Target, a Fur family zinc uptake transcriptional regulator from Pseudoteredinibacter: MLSKMDAPAAHPDHDHQACIDAALNTARELCREKQQKLTKTREKVLRLIWDSHRPVGAYTIMDSLAEGEQKRIAPPTVYRALDFLLELGLIHRINSLNAYIGCQDPSHEHHCYFLICTSCNLAIEVDPGGFQGAVGKLQKNSGFDIRQQNMELSGMCQHCLETAGD

Starting design, a 68-residue minibinder: GIYELSIYIHASGRVSVEVALALAEAVGDLIADNAGLSQRELQRLVDRLVRERGLADDVTVDIYIRRN

Folding the sequences together gives this model.
């Protein structure tokens, strides 16, 4: 049972618009600090990713942009926006779902540790606990510089368990 | 070059987050203690660890280690 999936940002009754607004403000500040441009397209992609706190794939983003713009957005433009947001740490990619989620704390290290509900795709970023120590030990023992690490834990969230099991 | 480590833990609904995170740490330590082994050899050790902890019916763990 993945009980930690009840984190406040994942709850249906949190102030979702406030989370979106905070994420956009953080993006504007980070772009200003790094002398990067948060174009209209980049901002729209970020907003779409934050809309539900569930991971969203590139095709869903493309469809949503087309619906709102009365014109088709070229796939390379969307992927360039995703790459920009990934590079700045404003979003994360969830490898097992081939989808994207907003980063709760872009000012800190880019952690790729997630709890994922296999039924509803709710995804929650988690602290690694002692796993960071294991990575440090691996670098020492192997002599390699570990530059990217990923941990994804999948199961069923409490809500889906209650709905399925009665 | 760049070196990547990914751990995927797939758990049934009976496995708590605390158990899954502790397992992730133990898997990381196992890999670190056996860094000279191939990914296939490490996967076999991970599978044994999962069985020794009584989790084989509830958990599968896939590891991926990649270099550029």
């Amino acid at each position: 049972m993945l009980s930690k999936m009840d984190a406040p940002a994942a709850h249906p009754d949190h102030d979702h618009q406030a989370c979106i607004d905070a994420a956009l403000n953080t993006a504007r500040e980070l772009c200003r600090e790094k002398q990067q441009k948060l174009t209209k397209t980049r901002e729209k992609v970020l907003r779409l990713i934050w809309d539900s706190h569930r991971p969203v794939g590139a095709y869903t983003i493309m469809d949503s942009l087309a619906e709102g713009e009365q014109k088709r957005i070229a796939p390379p433009t969307v992927y360039r926006a995703l790459d920009f947001l990934l590079e700045l740490g404003l979003i994360h990619r969830i490898n097992s779902l081939n989808a994207y989620i907003g980063c709760q704390d872009p000012s800190h290290e880019h952690h790729c540790y997630f709890l994922i509900c296999t039924s509803c795709n709710l995804a929650i970023e988690v602290d690694p606990g002692g796993f960071q120590g294991a990575v440090g030990k691996l670098q020492k023992n192997s002599g390699f510089d570990i530059r990217q690490q990923n941990m994804e834990l999948s199961g069923m969230c409490q809500h889906c368990l209650e709905t399925a099991g009665d | 070059g760049i070196y990547e480590l990914s751990i995927y833990i797939h758990a049934s609904g009976r496995v708590s987050v605390e158990v899954a995170l502790a397992l992730a740490e133990a898997v990381g330590d196992l890999i670190a203690d056996n860094a000279g082994l191939s990914q296939r050899e490490l996967q076999r050790l991970v599978d044994r660890l999962v069985r020794e902890r009584g989790l084989a019916d509830d958990v599968t763990v896939d590891i991926y280690i990649r270099r550029n």

The binder's first strand paired with the target strand around R147 to S154, while its first helix lay across target L153, M151 and the helix running from G130 to S142. All structures and outcomes here were computed, and none was tested by experiment. Each round made replacements in the parent sequence, the best design up to that point.

Round 1 tried S6→R/I7→Y in the binder's first strand. S6 had grazed target N150, while I7 had rested against F131 and paired its backbone with N150 and E152. Predicted binding dropped sharply. The variant had no reliable placement, so no contacts explained the loss, though the larger side chains may have crowded the pairing.

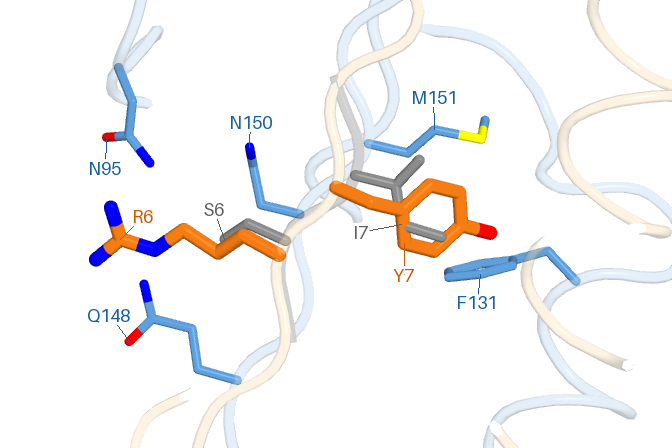
S6→R/I7→Y overlaid on the parent's pose near target F131 and N150, with old side chains gray, new ones orange and target residues blue. These views use one predicted model apiece and draw its polar contacts as dashes; a bond that most other predictions lack is treated as absent in the text.

Round 2 tried E4→P/A35→P. Strand residue E4 had touched target Q148, and loop residue A35 had brushed L138 and S142. Given these, the binder was expected to bind far worse. No dependable pose emerged. Proline lacks a backbone NH and suits strands poorly, which made P4 a suspect, although P35 could have contributed.

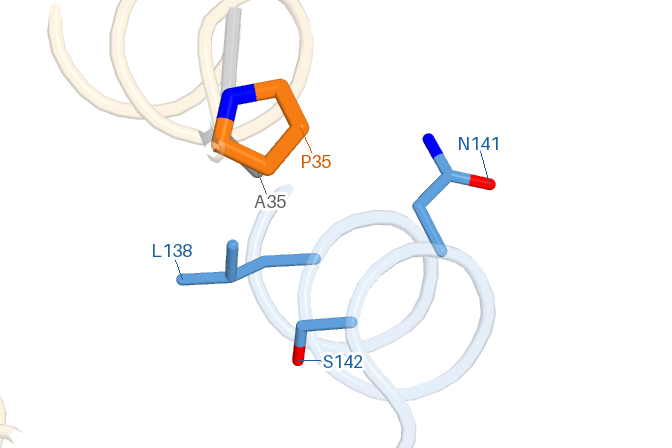
A35→P beside target L138, N141 and S142.

Round 3 tried L5→D/V17→A. L5 had paired with the backbone of target Q148 and N150, and helix residue V17 had touched L2 and L115. Against the parent sequence, the computed outcome was strongly negative. Docking became uncertain, perhaps because the pair introduced a charge near nonpolar surface and also removed hydrophobic bulk.

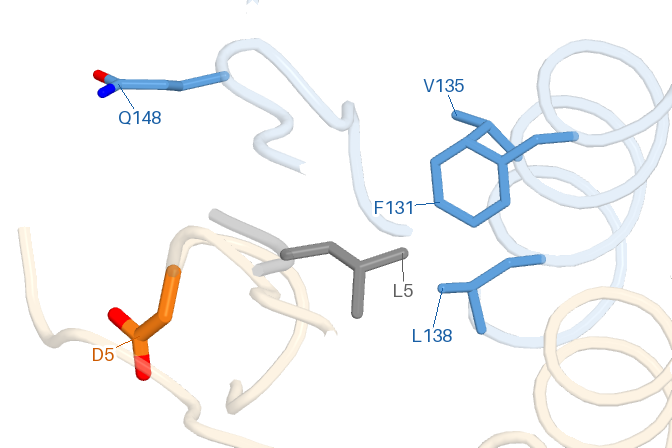
L5→D overlaid on the parent's pose near target F131, V135, L138 and Q148.

Round 4 tried D29→Q in the helix, where D29 had only skimmed target A134 and K137. With it, the target was predicted to be held more weakly. Q29 hydrogen-bonded to K137, but binder I31 lost contact with L138. The new bond apparently did not make up for that, or for the missing negative charge near the lysine.

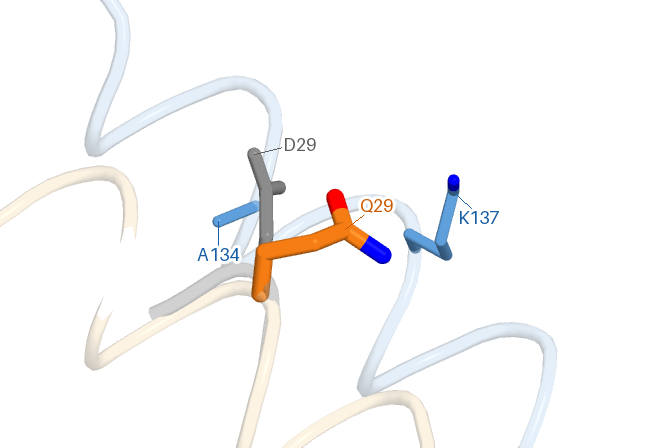
D29→Q beside target A134 and K137.

Round 5 tried Y3→W. This strand position had offered only a backbone hydrogen bond to target R147. Modelled binding stayed about level. W3 kept the bond and reached L138, F144 and I146, but the added contact brought no clear benefit.

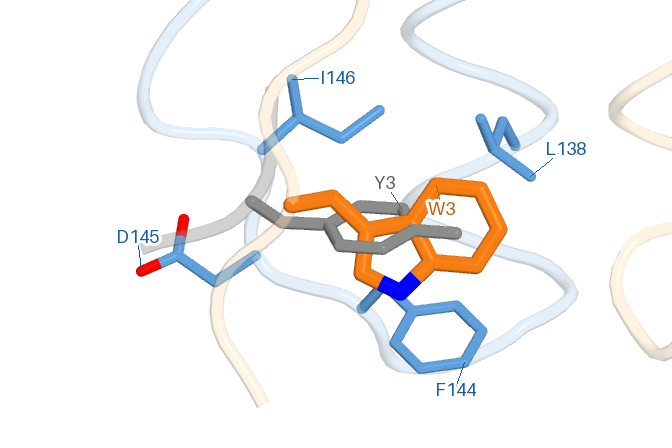
Y3→W among target L138, F144 and I146.

Round 6 tried Y3→L/I31→L, at that same strand position and at a helix residue that had leaned on target L138. So changed, the binder was expected to bind better. L3 settled against F144 and I146 and paired its backbone with D145 as well as R147, while L31 stayed on L138. A compact hydrophobic side chain may have let the strand sit closer, though neither replacement was tested alone. Both were carried forward.

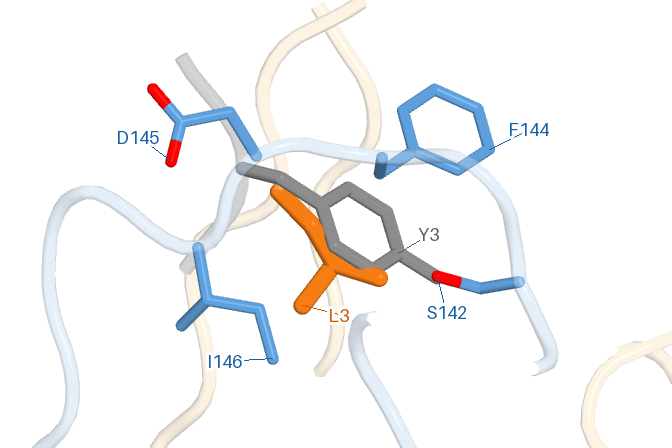
Y3→L beside target F144, D145 and I146.

Round 7 tried L5→T/A11→L. L5 had made backbone bonds to target Q148 and N150, and A11 to S154. The computed outcome was negative relative to the parent sequence. Those bonds survived, T5 touched Q149, L11 touched S154 and binder L3 reached L138. The contacts did not explain the decline, but threonine may have filled the space under the strand less well than leucine.

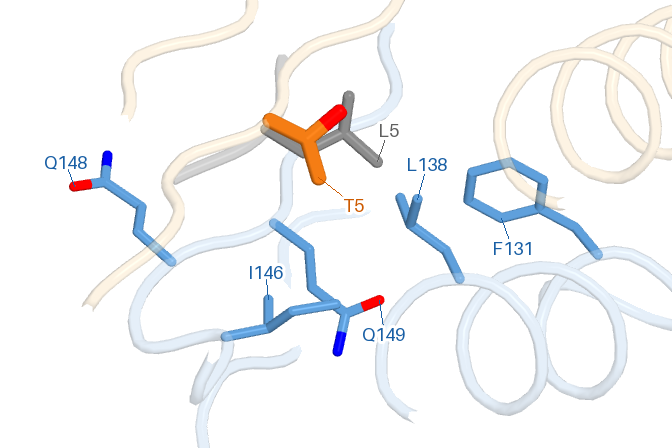
L5→T near target F131, L138, Q148 and Q149.

Round 8 tried V15→F/G28→F. Loop residue V15 had bonded to the backbone of target M1, and helix residue G28 had lain lightly against F131 and A134. The predicted hold on the target weakened. F15 bonded to the M156 backbone instead, and F28 pressed on F131, A134, V135 and M151. Binder L21 and A24 gained F131, but I7 lost it, V17 lost L2 and E25 lost G130. The rings seemed to rearrange the interface more than add to it.

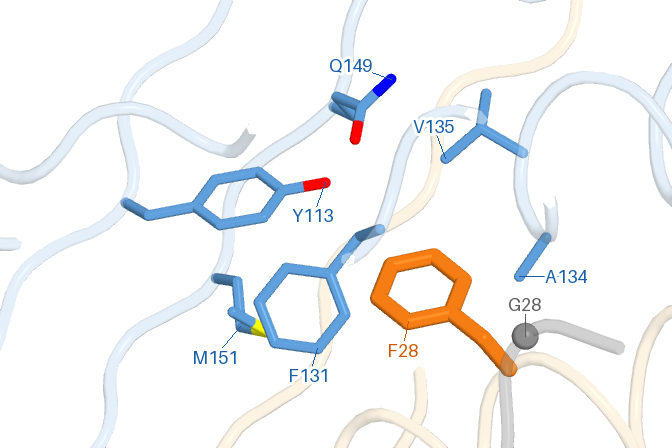
G28→F among target F131, A134, V135 and M151.

Round 9 tried Y8→T. The tyrosine had extended from the strand over target N95, S96 and E152 and hydrogen-bonded to N150. Predicted binding fell steeply. The variant found no trustworthy position on the target. Threonine suits strands, so the likelier problem was losing the ring's reach and breadth.

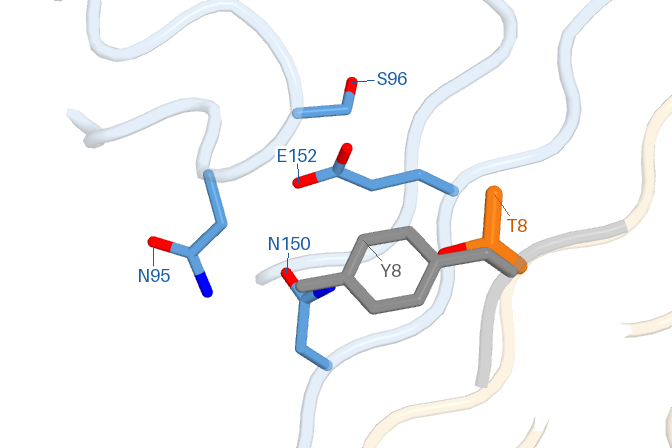
Y8→T near target N95, S96, N150 and E152.

Round 10 tried Y8→K/H10→D, changing the same tyrosine and a strand histidine that had hydrogen-bonded to target S154. With both, the binder was expected to bind much worse. K8 touched only S96, although D10 kept the S154 bond and binder S6 gained one to N150. As with threonine, the missing ring was a plausible cause, but D10 could have shared the blame.

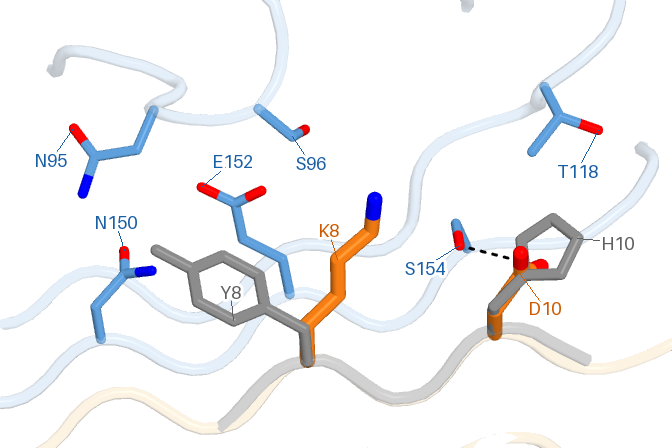
Y8→K/H10→D near target S96, N150, E152 and S154.

Round 11 tried I2→G/L3→N at the start of the strand. I2 had lain along target R147, and L3 against F144 and I146. Compared with the parent sequence, the computed result was strongly unfavorable. G2 hardly reached D145 and R147, and N3 kept only its backbone bonds, while binder S6 gained a bond to N150. Backbone pairing seemed insufficient without hydrophobic side chains, and glycine may also have loosened the strand.

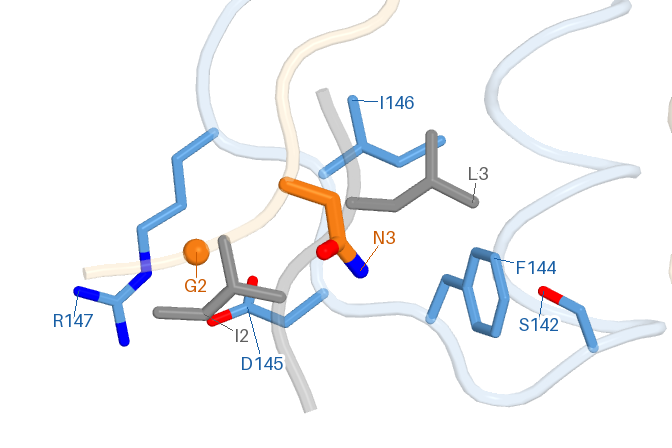
I2→G/L3→N beside target F144, I146 and R147.

Round 12 tried A35→V in the loop after the helix, where alanine by then touched target N141 and S142. The target was predicted to be held more tightly. V35 met the same residues, and its extra methyl groups probably filled the space at the end of the target helix better. It joined the parent sequence.

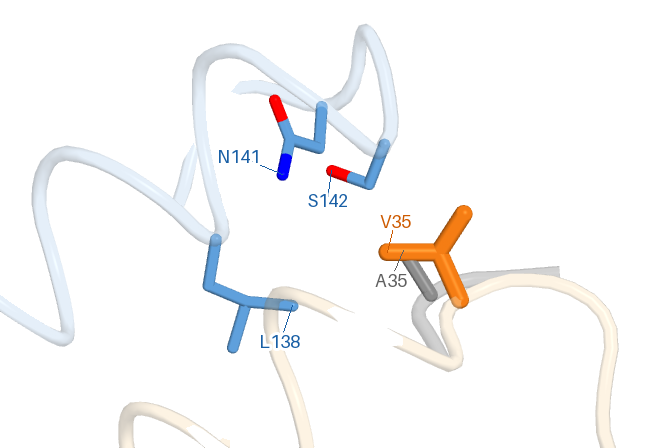
A35→V beside target L138, N141 and S142.

Round 13 tried A32→L. This helix alanine had nestled against target K137 and L138, with its backbone hydrogen-bonded to N141. Modelled binding dropped heavily. The complex could no longer be placed with confidence, suggesting that the helices approached too closely here to admit leucine.

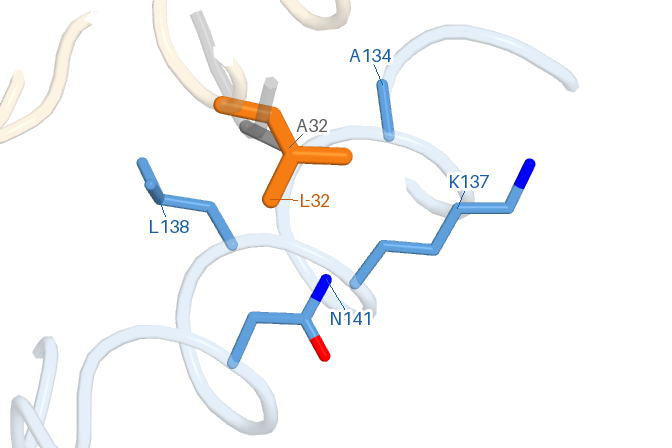
A32→L near target K137, L138 and N141.

Round 14 tried H10→R/S16→N. H10 had hydrogen-bonded to target S154, and loop residue S16 had grazed M1. Given the pair, the binder was expected to bind better. R10 only brushed S154, and N16 made no lasting contact. However, binder G13 paired with the M156 backbone, and R14 bonded to Q158 and lay against L161, while V17 lost L2 and E25 lost F131. The benefit was probably indirect, through a repositioned loop, and could not be assigned to either replacement. Both were kept.

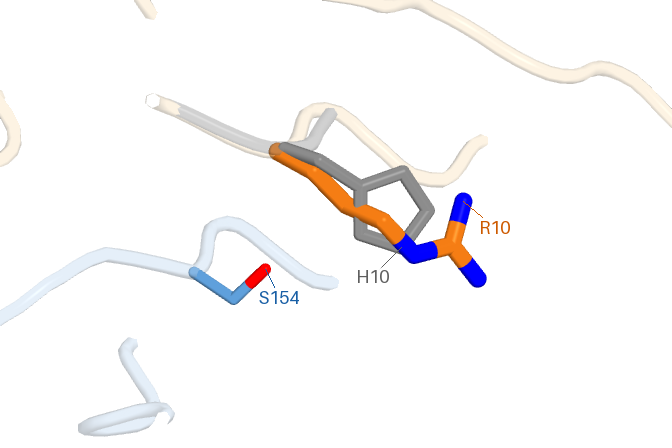
H10→R beside target S154.

Round 15 tried V15→Y/E25→D. V15 now rested on target L115, and helix residue E25 on G130. The computed outcome fell far below that of the parent sequence. Y15 traded L115 for a hydrogen bond to the S154 backbone, and D25 still touched G130. Binder L3 lost its D145 bond, L21 lost M151 and A24 lost F131. As in round 8, a ring at position 15 may have shifted the binder, but neither round isolated it.

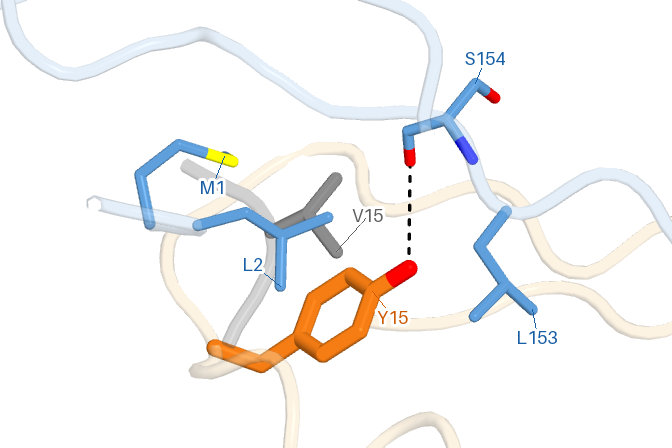
V15→Y near target M1, L153 and S154, with the old binder overlaid on the new pose.

Round 16 tried I7→L/V35→I. I7 had touched target F131 from within the paired strand, and V35 had touched N141 and S142. The predicted hold was about equally tight. L7 kept its contacts and added M151, I35 exchanged N141 for L138, and binder L31 lost L138. These similar side chains appeared merely to redistribute contact, and the parent sequence was retained.

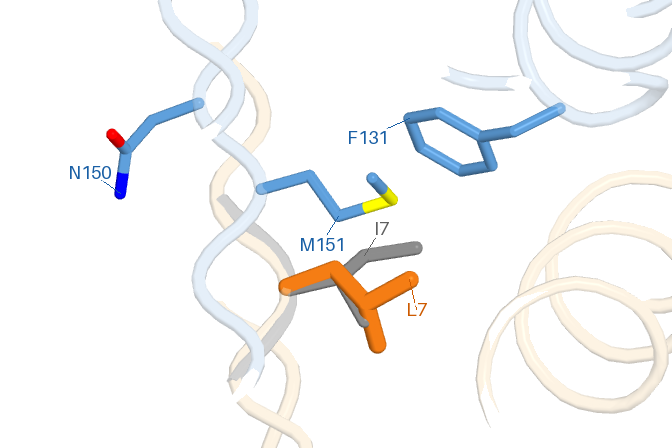
I7→L beside target F131, N150 and M151.

The best design came from round 14 and carried Y3→L/H10→R/S16→N/I31→L/A35→V. Its interface was modelled with confidence, and its predicted binding was far better than that of the starting design.

Final sequence: GILELSIYIRASGRVNVEVALALAEAVGDLLADNVGLSQRELQRLVDRLVRERGLADDVTVDIYIRRN

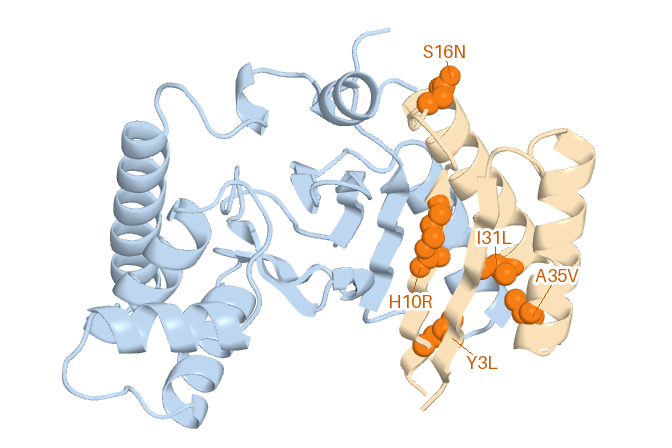
The final complex, with the target pale blue, the binder pale orange and side chains that differ from the start as orange spheres.

Overall, the predictions favored an unbroken binder strand, with positions 3, 5, 7, 9 and 11 pairing along target D145 to S154 and a loop continuing to M156, Q158 and L161. The strand did best with aliphatic side chains: I2 on target R147, L3 on F144 and I146, leucine at position 5, and isoleucine or leucine at position 7 on F131. Binder Y8, spanning target S96, N150 and E152, tolerated neither alternative tried, whereas the hydrogen bond from position 10 was dispensable.

In the helix and adjoining loops, the predictions favored close nonpolar contact: binder V15 and V17 on target L115, L21 on M151 and L153, L31 on L138, a small alanine at position 32, and valine at position 35 against N141 and S142. They argued against leucine at position 32 and glutamine at position 29. With less certainty, since these came in pairs, they also disfavored proline or glycine in the strand, polar residues at positions 3 and 5, and aromatic rings at positions 7, 15 and 28.